The target was a SiaC family regulatory phosphoprotein domain-containing protein.

Target sequence: MEDLHIEPTKNTPLIEFFASGKLVMAGSAHAENSKEFFDPIIEWIVELEADEVDFDLIIEYINTSSAKKLLELLHKLGSNEKINKLRVKWFYEEWDEDGLETGQALGYSLPKIKFEFVKYEKKK

Starting binder sequence: QLKVTGLVQPVEIEELPELEETDEIGHFSFYRAIVEGEYFTVFAERDDDGNVIRAVLKPDREANREARAAQ

Co-folded model of the target and the binder:
């Protein structure tokens, strides 16, 4: 399978998913059609064959419709039987209560996945 | 008896006030709940029989800000 790369836009995050299992999603997720953006990515996730997967989520902003699709994406990733070790890092800015709470809601909803919450400080 | 802390928390969906389902994606259903005048999103997982087996309550901070600004 080929690597998946999607350039970021103002409304959609960078997607940099390597077939080796190194996954990065970074930026803002508030596309008007979250299903159209996320469904091809979810299809890629279902086909992934990697022994160990590390997924870094560096989300500056995410709306509710995108969070629902991200939940589906992570559920499919955690249900992928070809992955023996899965770790998800949720990066959050200290003052962004909604960002942290979104990651917590996803983590509580996906008890099979080991979430690590990583705080970072954003300079002015 | 549900105690709402204002934080993200697991819940029993039967303990929430009247719920409005807002979305359904795969085995997940999503609801809006209003508890003591505050808006929440509910993330609920369903089993193959359609029963809710896990639910998580998350404050909807944007909705709460908008509701207060409209007053």
């Amino acid at each position: 399978m080929e690597d998946l790369h999607i350039e970021p836009t103002k409304n959609t995050p960078l997607i940099e998913f390597f077939a080796s299992g190194k996954l990065v999603m970074a930026g803002s997720a508030h596309a008007e059609n979250s299903k159209e953006f996320f469904d091809p990515i979810i299809e890629w996730i279902v086909e992934l064959e990697a022994d160990e997967v590390d997924f870094d989520l560096i989300i500056e902003y995410i709306n509710t419709s995108s969070a629902k699709k991200l939940l589906e994406l992570l559920h499919k990733l955690g249900s992928n039987e070809k992955i023996n070790k899965l770790r998800v890092k949720w990066f959050y800015e200290e003052w962004d209560e909604d960002g942290l709470e979104t990651g917590q809601a996803l983590g509580y909803s996906l008890p099979k996945i080991k979430f690590e919450f990583v705080k970072y400080e954003k300079k002015k | 008896q549900l105690k709402v802390t204002g934080l993200v928390q697991p819940v029993e969906i039967e303990e929430l006030p009247e719920l409005e389902e807002t979305d359904e994606i795969g085995h997940f259903s999503f609801y809006r709940a209003i508890v003591e005048g505050e808006y929440f999103t509910v993330f609920a997982e369903r089993d193959d029989d359609g029963n809710v087996i896990r639910a998580v309550l998350k404050p909807d901070r944007e909705a709460n800000r908008e509701a207060r600004a409209a007053q």

All structures and effects on binding described here were computed, not measured.

## Trial 1: P10S/R54D

With P10S/R54D, binding was expected to fall sharply relative to the starting design. The binder's loop residue Pro10 had rested on target Tyr108, and its strand 4 residue Arg54 on target Ser109 and Pro111. The variant had no reliable pose. Serine lacks proline's ring and aspartate lacks arginine's reach, so either could have loosened this patch.

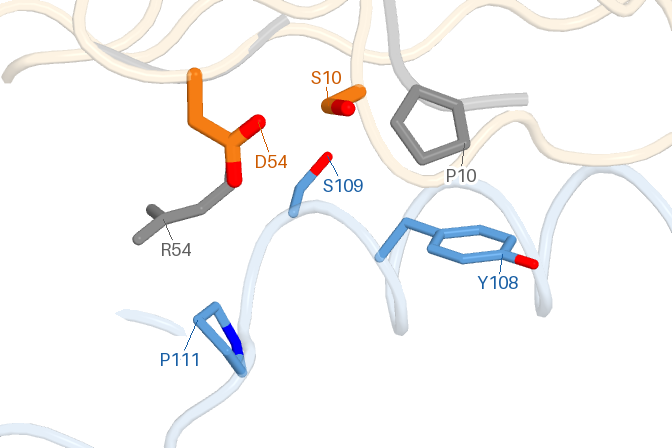
R54D and P10S laid onto the earlier pose near target Tyr108, Ser109 and Pro111, with old side chains gray, new ones orange and target residues blue. Dashes in these pictures mark polar contacts in a single prediction; the text counts only contacts that most of the models share.

## Trial 2: F30W/R61H

F30W/R61H was thought to leave the binder far less able to bind than the current lead, still the starting design. On binder strand 2, Phe30 had lain against target Lys68 and Leu71, whereas Trp30 met Thr64, Ala67 and Lys68. In binder helix 2, His61 made hydrogen bonds in place of Arg61's salt bridges to target Glu97 and Glu101. Binder Asp23 also stopped packing against target Lys68, and binder Ile25 against target Glu72. Both the added bulk and the lost charge were plausible causes.

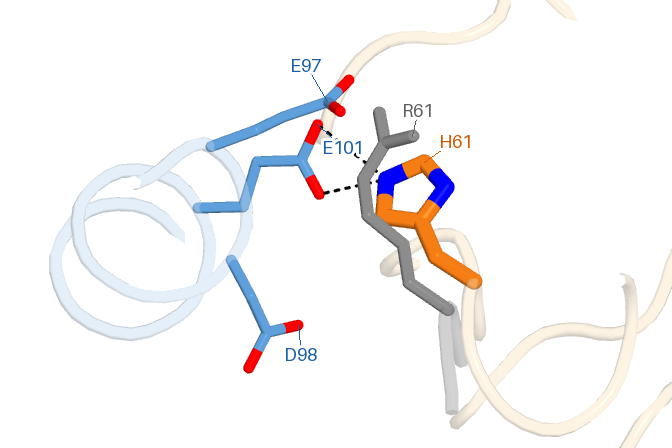
R61H beside target Glu97, Asp98 and Glu101.

## Trial 3: P10S/F30W

Per the model, P10S/F30W probably impaired recognition severely. It altered the binder residues that had covered target Tyr108, Lys68 and Leu71, and no trustworthy pose emerged. Both substitutions had now fared badly with two different partners, but neither had been tested alone.

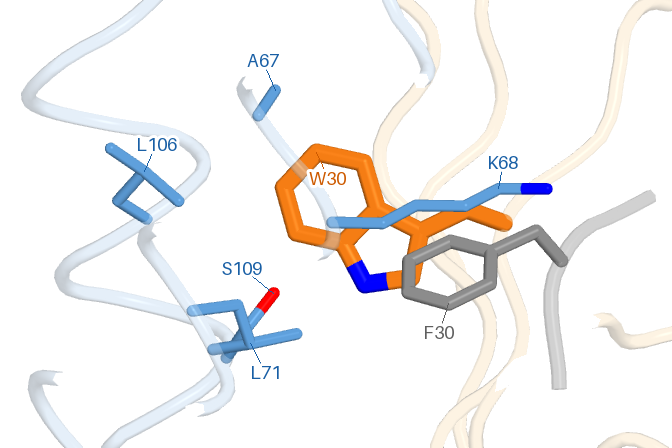
F30W near target Ala67, Lys68 and Leu71.

## Trial 4: E45K/E62K

Once E45K/E62K was considered, predicted binding dropped far below the current lead. Binder Glu45, on strand 3, had only grazed target His75 and Ser109, and binder Glu62, in helix 2, had no consistent contact. Those contacts could not explain why the variant lacked a reliable pose. Two charge reversals may have been unwelcome near a target helix bearing Lys68 and Lys69.

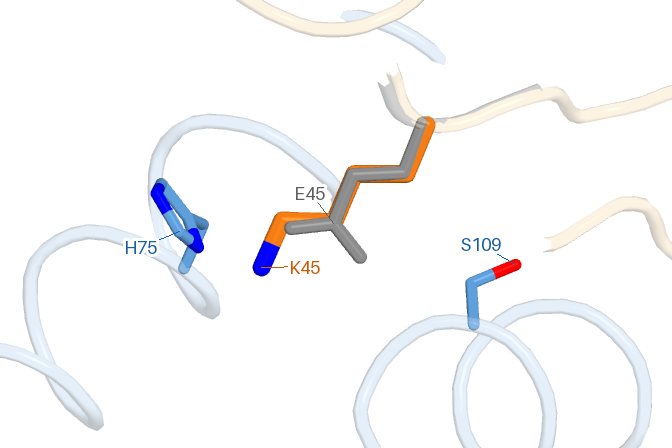
E45K beside target His75 and Ser109.

## Trial 5: F30Q/P59S

F30Q/P59S was predicted to leave the binder much less able to bind, and it could not be placed with confidence. Glutamine put a polar amide where the binder's Phe30 ring had covered target Leu71 and Lys68, probably a poor match for that greasy patch. Binder Pro59, on strand 4, had only brushed target Glu101, though serine could have relaxed the backbone there.

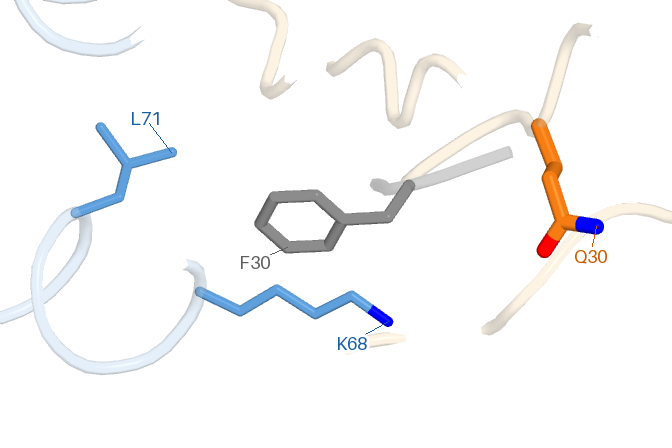
F30Q laid onto the earlier pose beside target Lys68 and Leu71.

## Trial 6: R61Y/E62Y

According to the model, R61Y/E62Y probably did heavy damage to recognition. No dependable pose was found. Tyrosine could not reproduce the salt bridges from binder Arg61 to target Glu97 and Glu101. As with histidine earlier, this suggested a preference for positive charge, although the change at binder position 62 may have contributed.

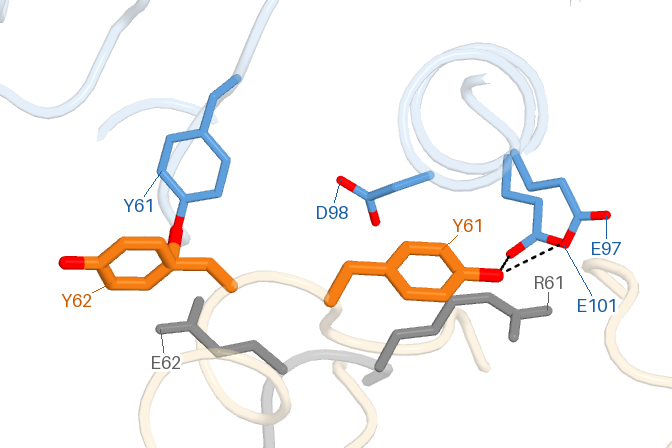
R61Y and E62Y near target Tyr61, Glu97, Asp98 and Glu101.

## Trial 7: K58F/P59R

With K58F/P59R, binding was expected to stay about level, and the current lead was retained. On binder strand 4, Lys58 had formed a salt bridge with target Asp98 and lain along Glu101, Thr102 and Ala105. Phe58 kept only Ala105, and Arg59 made no lasting contact. However, binder Arg61 gained a salt bridge to Asp98 while losing its packing on Glu97, and binder Phe43 reached target Leu71. These gains may have offset the losses.

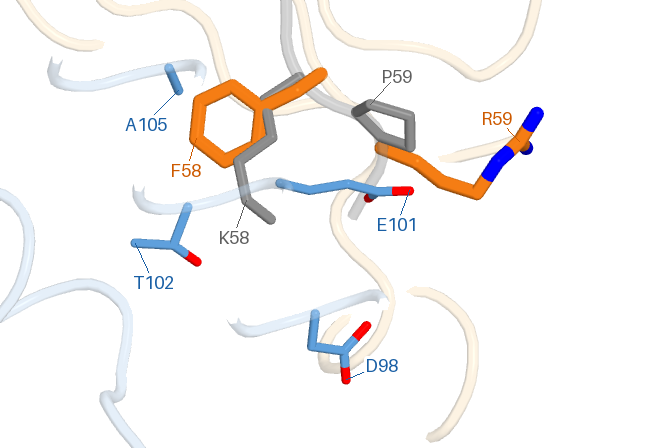
K58F and P59R near target Asp98, Glu101, Thr102 and Ala105.

## Trial 8: T41L/F43W

T41L/F43W was thought to leave the binder better able to bind, and it became the current lead. Both positions lay on binder strand 3. Phe43 had packed only against target Ala105, whereas Trp43 reached Ala67, Leu71, Ala105 and Leu106, spanning two target helices. Leu41 grazed target Thr64, where Thr41 had no regular contact. Binder Glu45 also gained a hydrogen bond to target His75, and binder Val56 met target Ser109. The larger ring probably filled the hydrophobic groove better, though its effect was not separated from that of Leu41.

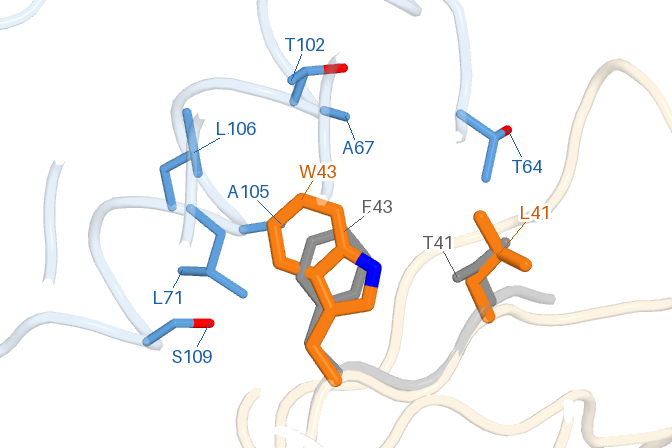
F43W and T41L among target Thr64, Ala67, Leu71, Ala105 and Leu106.

## Trial 9: D23N/F28N

Per the model, D23N/F28N probably weakened recognition greatly compared with the new lead, and no credible pose remained. Asparagine removed the charge with which binder Asp23, on strand 1, had paired with target Lys68. On binder strand 2, it replaced the Phe28 ring that had covered target Leu71 and His75. Either loss could have mattered.

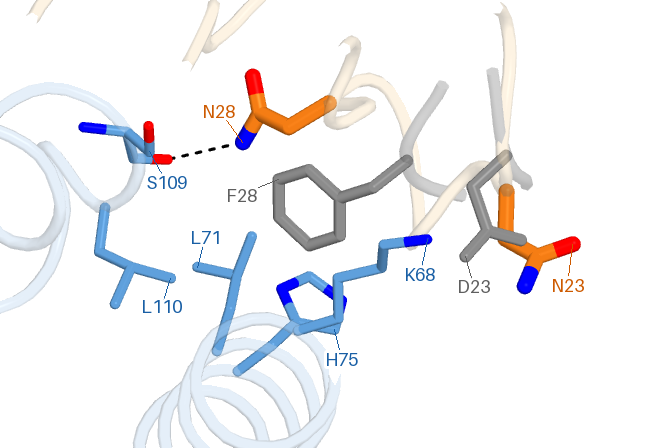
F28N and D23N near target Lys68, Leu71 and His75.

## Trial 10: Q9E/R54I

Once Q9E/R54I was considered, expected binding fell steeply. Binder Arg54 had packed against target Ser109 and Pro111, but Ile54 only skimmed Tyr108 and Ser109. In the binder's loop, Glu9 brushed target Tyr108, where Gln9 had made no consistent contact. Like aspartate, isoleucine may have been too short to reach Pro111, though the new charge at position 9 was also a suspect.

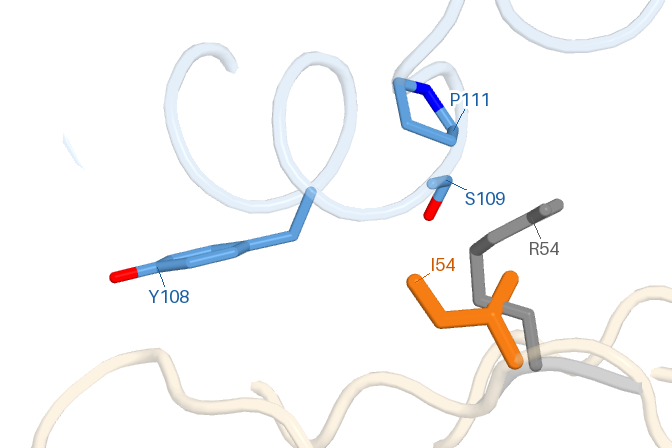
R54I beside target Tyr108, Ser109 and Pro111.

## Trial 11: I25D/W43I

I25D/W43I was predicted to leave the binder far less able to bind, with no reliable pose. Binder Ile25, on strand 1, had lain against target Lys68 and Glu72, and aspartate brought a like charge toward that glutamate. Isoleucine at binder position 43 was probably too small to span the groove between target Leu71 and Leu106 as tryptophan had.

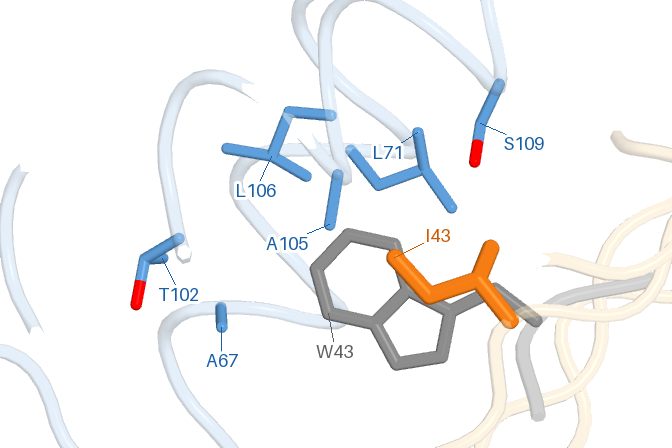
W43I among target Ala67, Leu71, Ala105 and Leu106.

## Trial 12: I25T/F30L

In the model, I25T/F30L probably impaired recognition badly, leaving the pose uncertain. Though chemically mild, both substitutions trimmed nonpolar surface from binder residues that had packed against target Lys68. Together they may have left too little cover for that lysine's hydrocarbon stem and for neighboring Leu71.

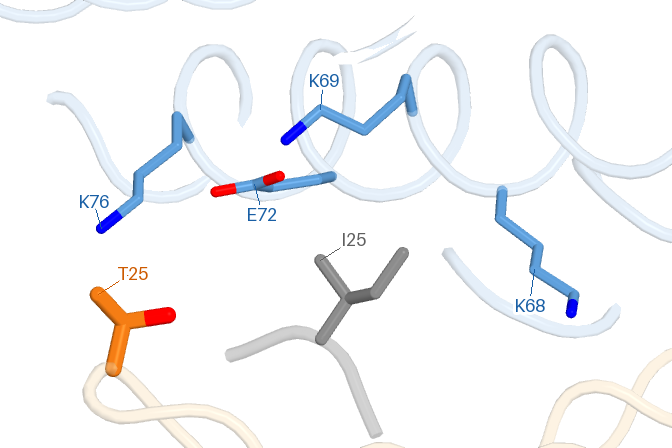
I25T laid onto the earlier pose near target Lys68, Lys69 and Glu72.

## Trial 13: I25E/E45Y

With I25E/E45Y, binding was expected to decrease greatly, and no convincing pose was found. Tyrosine replaced the binder carboxylate that had hydrogen-bonded to target His75, while Glu25 placed an acid near target Glu72. All three polar replacements for binder Ile25 had fared poorly, hinting that nonpolar packing mattered even among charged target residues.

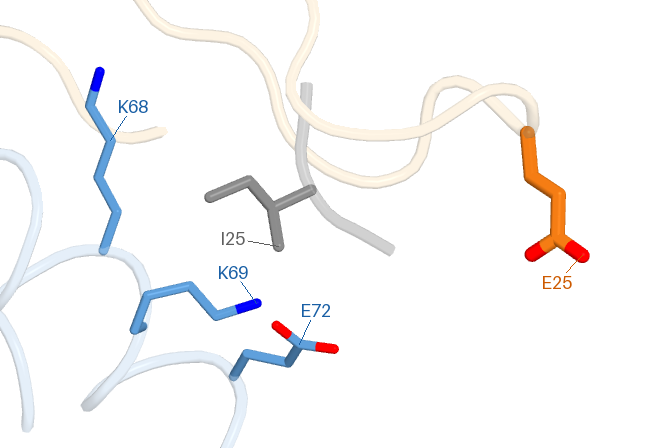
I25E laid onto the earlier pose near target Lys68, Lys69 and Glu72.

## Trial 14: V8N/R54W

V8N/R54W was thought to leave the binder much less able to bind. The binder's loop residue Val8 had nestled among target Glu101, Gln104, Ala105 and Tyr108, and Asn8 held none of them steadily. Binder Trp54 kept target Ser109 but lost Pro111, so size alone did not appear to replace arginine's flexible reach. Binder Leu41 settled against target Thr64, while binder Val56 lost Ser109.

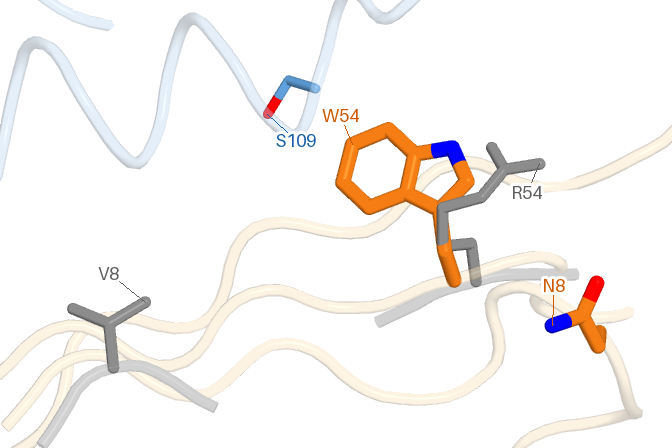
V8N and R54W near target Ser109, with the old binder laid onto the new pose.

## Trial 15: V8F/W43L

Per the model, V8F/W43L probably hurt recognition severely. Binder Phe8 kept target Gln104 and Tyr108 but lost Glu101 and Ala105, perhaps being too bulky to sit close. Binder Leu43 touched target Leu71 and Ser109 but lost Ala67, Ala105 and Leu106, consistent with a groove that preferred a large ring. The hydrogen bond from binder Glu45 to target His75 also vanished, and binder Arg54 and Val56 both left target Ser109, with Arg54 gaining Tyr108.

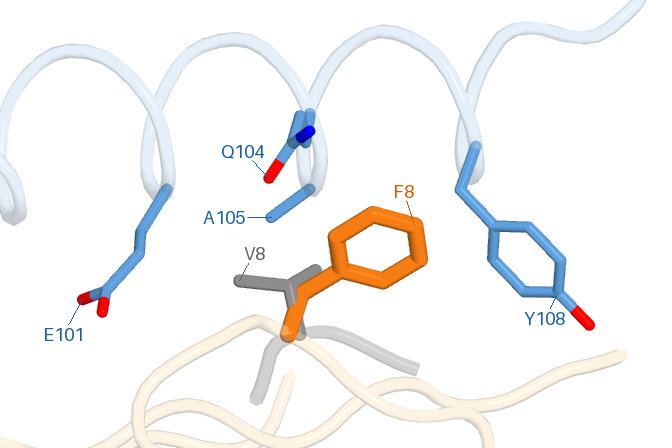
V8F beside target Glu101, Gln104, Ala105 and Tyr108.

## Trial 16: F30M/E62Q

Once F30M/E62Q was considered, predicted binding fell far short of the current lead, and the pose was unreliable. Flexible methionine may have covered target Lys68 and Leu71 less well than the binder's flat Phe30 ring, which no larger, smaller or polar replacement had appeared to match. Gln62 also removed a binder charge that had lightly touched target Thr64.

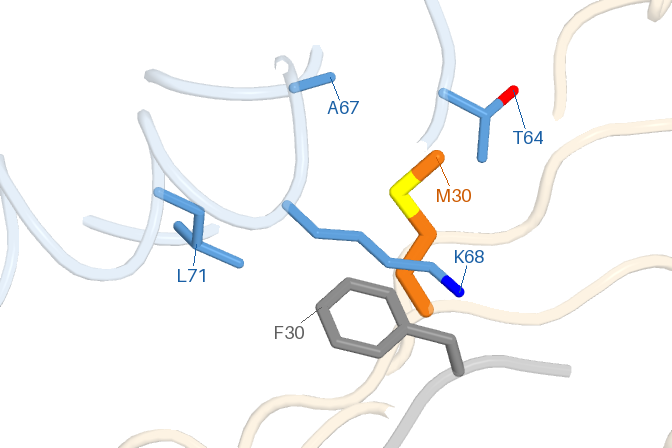
F30M near target Thr64, Ala67, Lys68 and Leu71.

## Trial 17: L7P/E21Q

L7P/E21Q was predicted to leave the binder better able to bind, and it became the current lead. In the binder's loop, Pro7 packed against target Glu101, where Leu7 had made no lasting contact. Position 21, on binder strand 1, had no consistent contact before or after.

Elsewhere, binder Ile25 gained target Lys69, binder Pro59 settled on target Glu101, and binder Glu62 hydrogen-bonded to target Thr64. Binder Val8, Trp43 and Val56 lost target Tyr108, Ala67 and Ser109, respectively. Proline may have stiffened the loop favorably, but removing the charge at position 21 could also have helped.

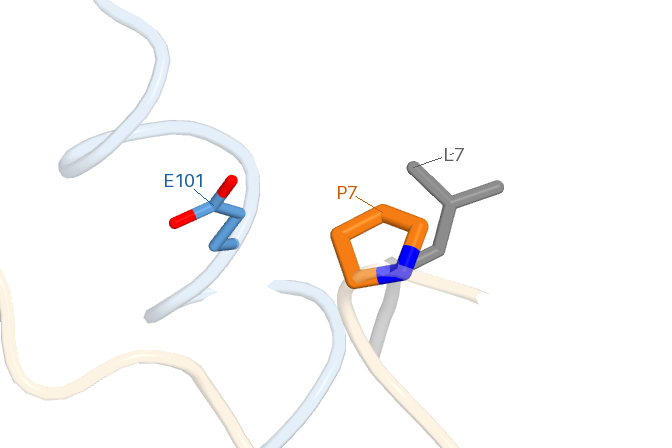
L7P beside target Glu101.

## The final design

The best design overall carried L7P/E21Q/T41L/F43W. It had a confidently modelled interface and was predicted to bind far better than the start.

Final binder sequence: QLKVTGPVQPVEIEELPELEQTDEIGHFSFYRAIVEGEYFLVWAERDDDGNVIRAVLKPDREANREARAAQ

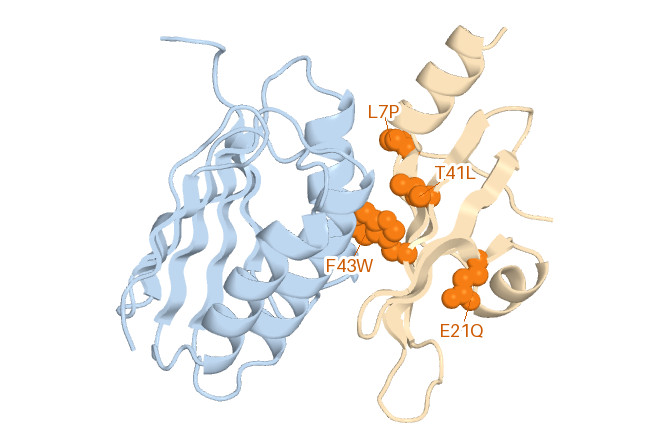
The whole final complex, with the target pale blue, the binder pale orange and side chains that differ from the start as orange spheres.

## What the predictions favored

Substitutions always came in pairs, so preferences at single positions remained inferences. At the center, the predictions favored aromatic binder residues: Trp43 across target Leu71, Ala105 and Leu106, Phe30 on Lys68 and Leu71, and Phe28 on Leu71 and His75. Compact nonpolar binder residues surrounded them, with Pro7, Val8, Pro10 and Val56 along the target helix from Glu101 to Tyr108, Ile25 on Lys68, Lys69 and Glu72, and Leu41 on Thr64.

Around the rim, they favored matched charges and hydrogen bonds: binder Asp23 with target Lys68, binder Arg61 with target Glu97 and Glu101, and binder Glu45 and Glu62 with target His75 and Thr64. Binder Arg54 supplied the reach to target Pro111. Binder Lys58 paired with target Asp98, but appeared replaceable in a variant where Arg61 took over that salt bridge.

The changes to avoid, by these predictions, were aliphatic side chains at binder position 43, departures from phenylalanine at 28 or 30, polar residues at 10 or 25, polar or bulky ones at 8, and loss of the arginines at 54 and 61 or the acids at 23, 45 and 62.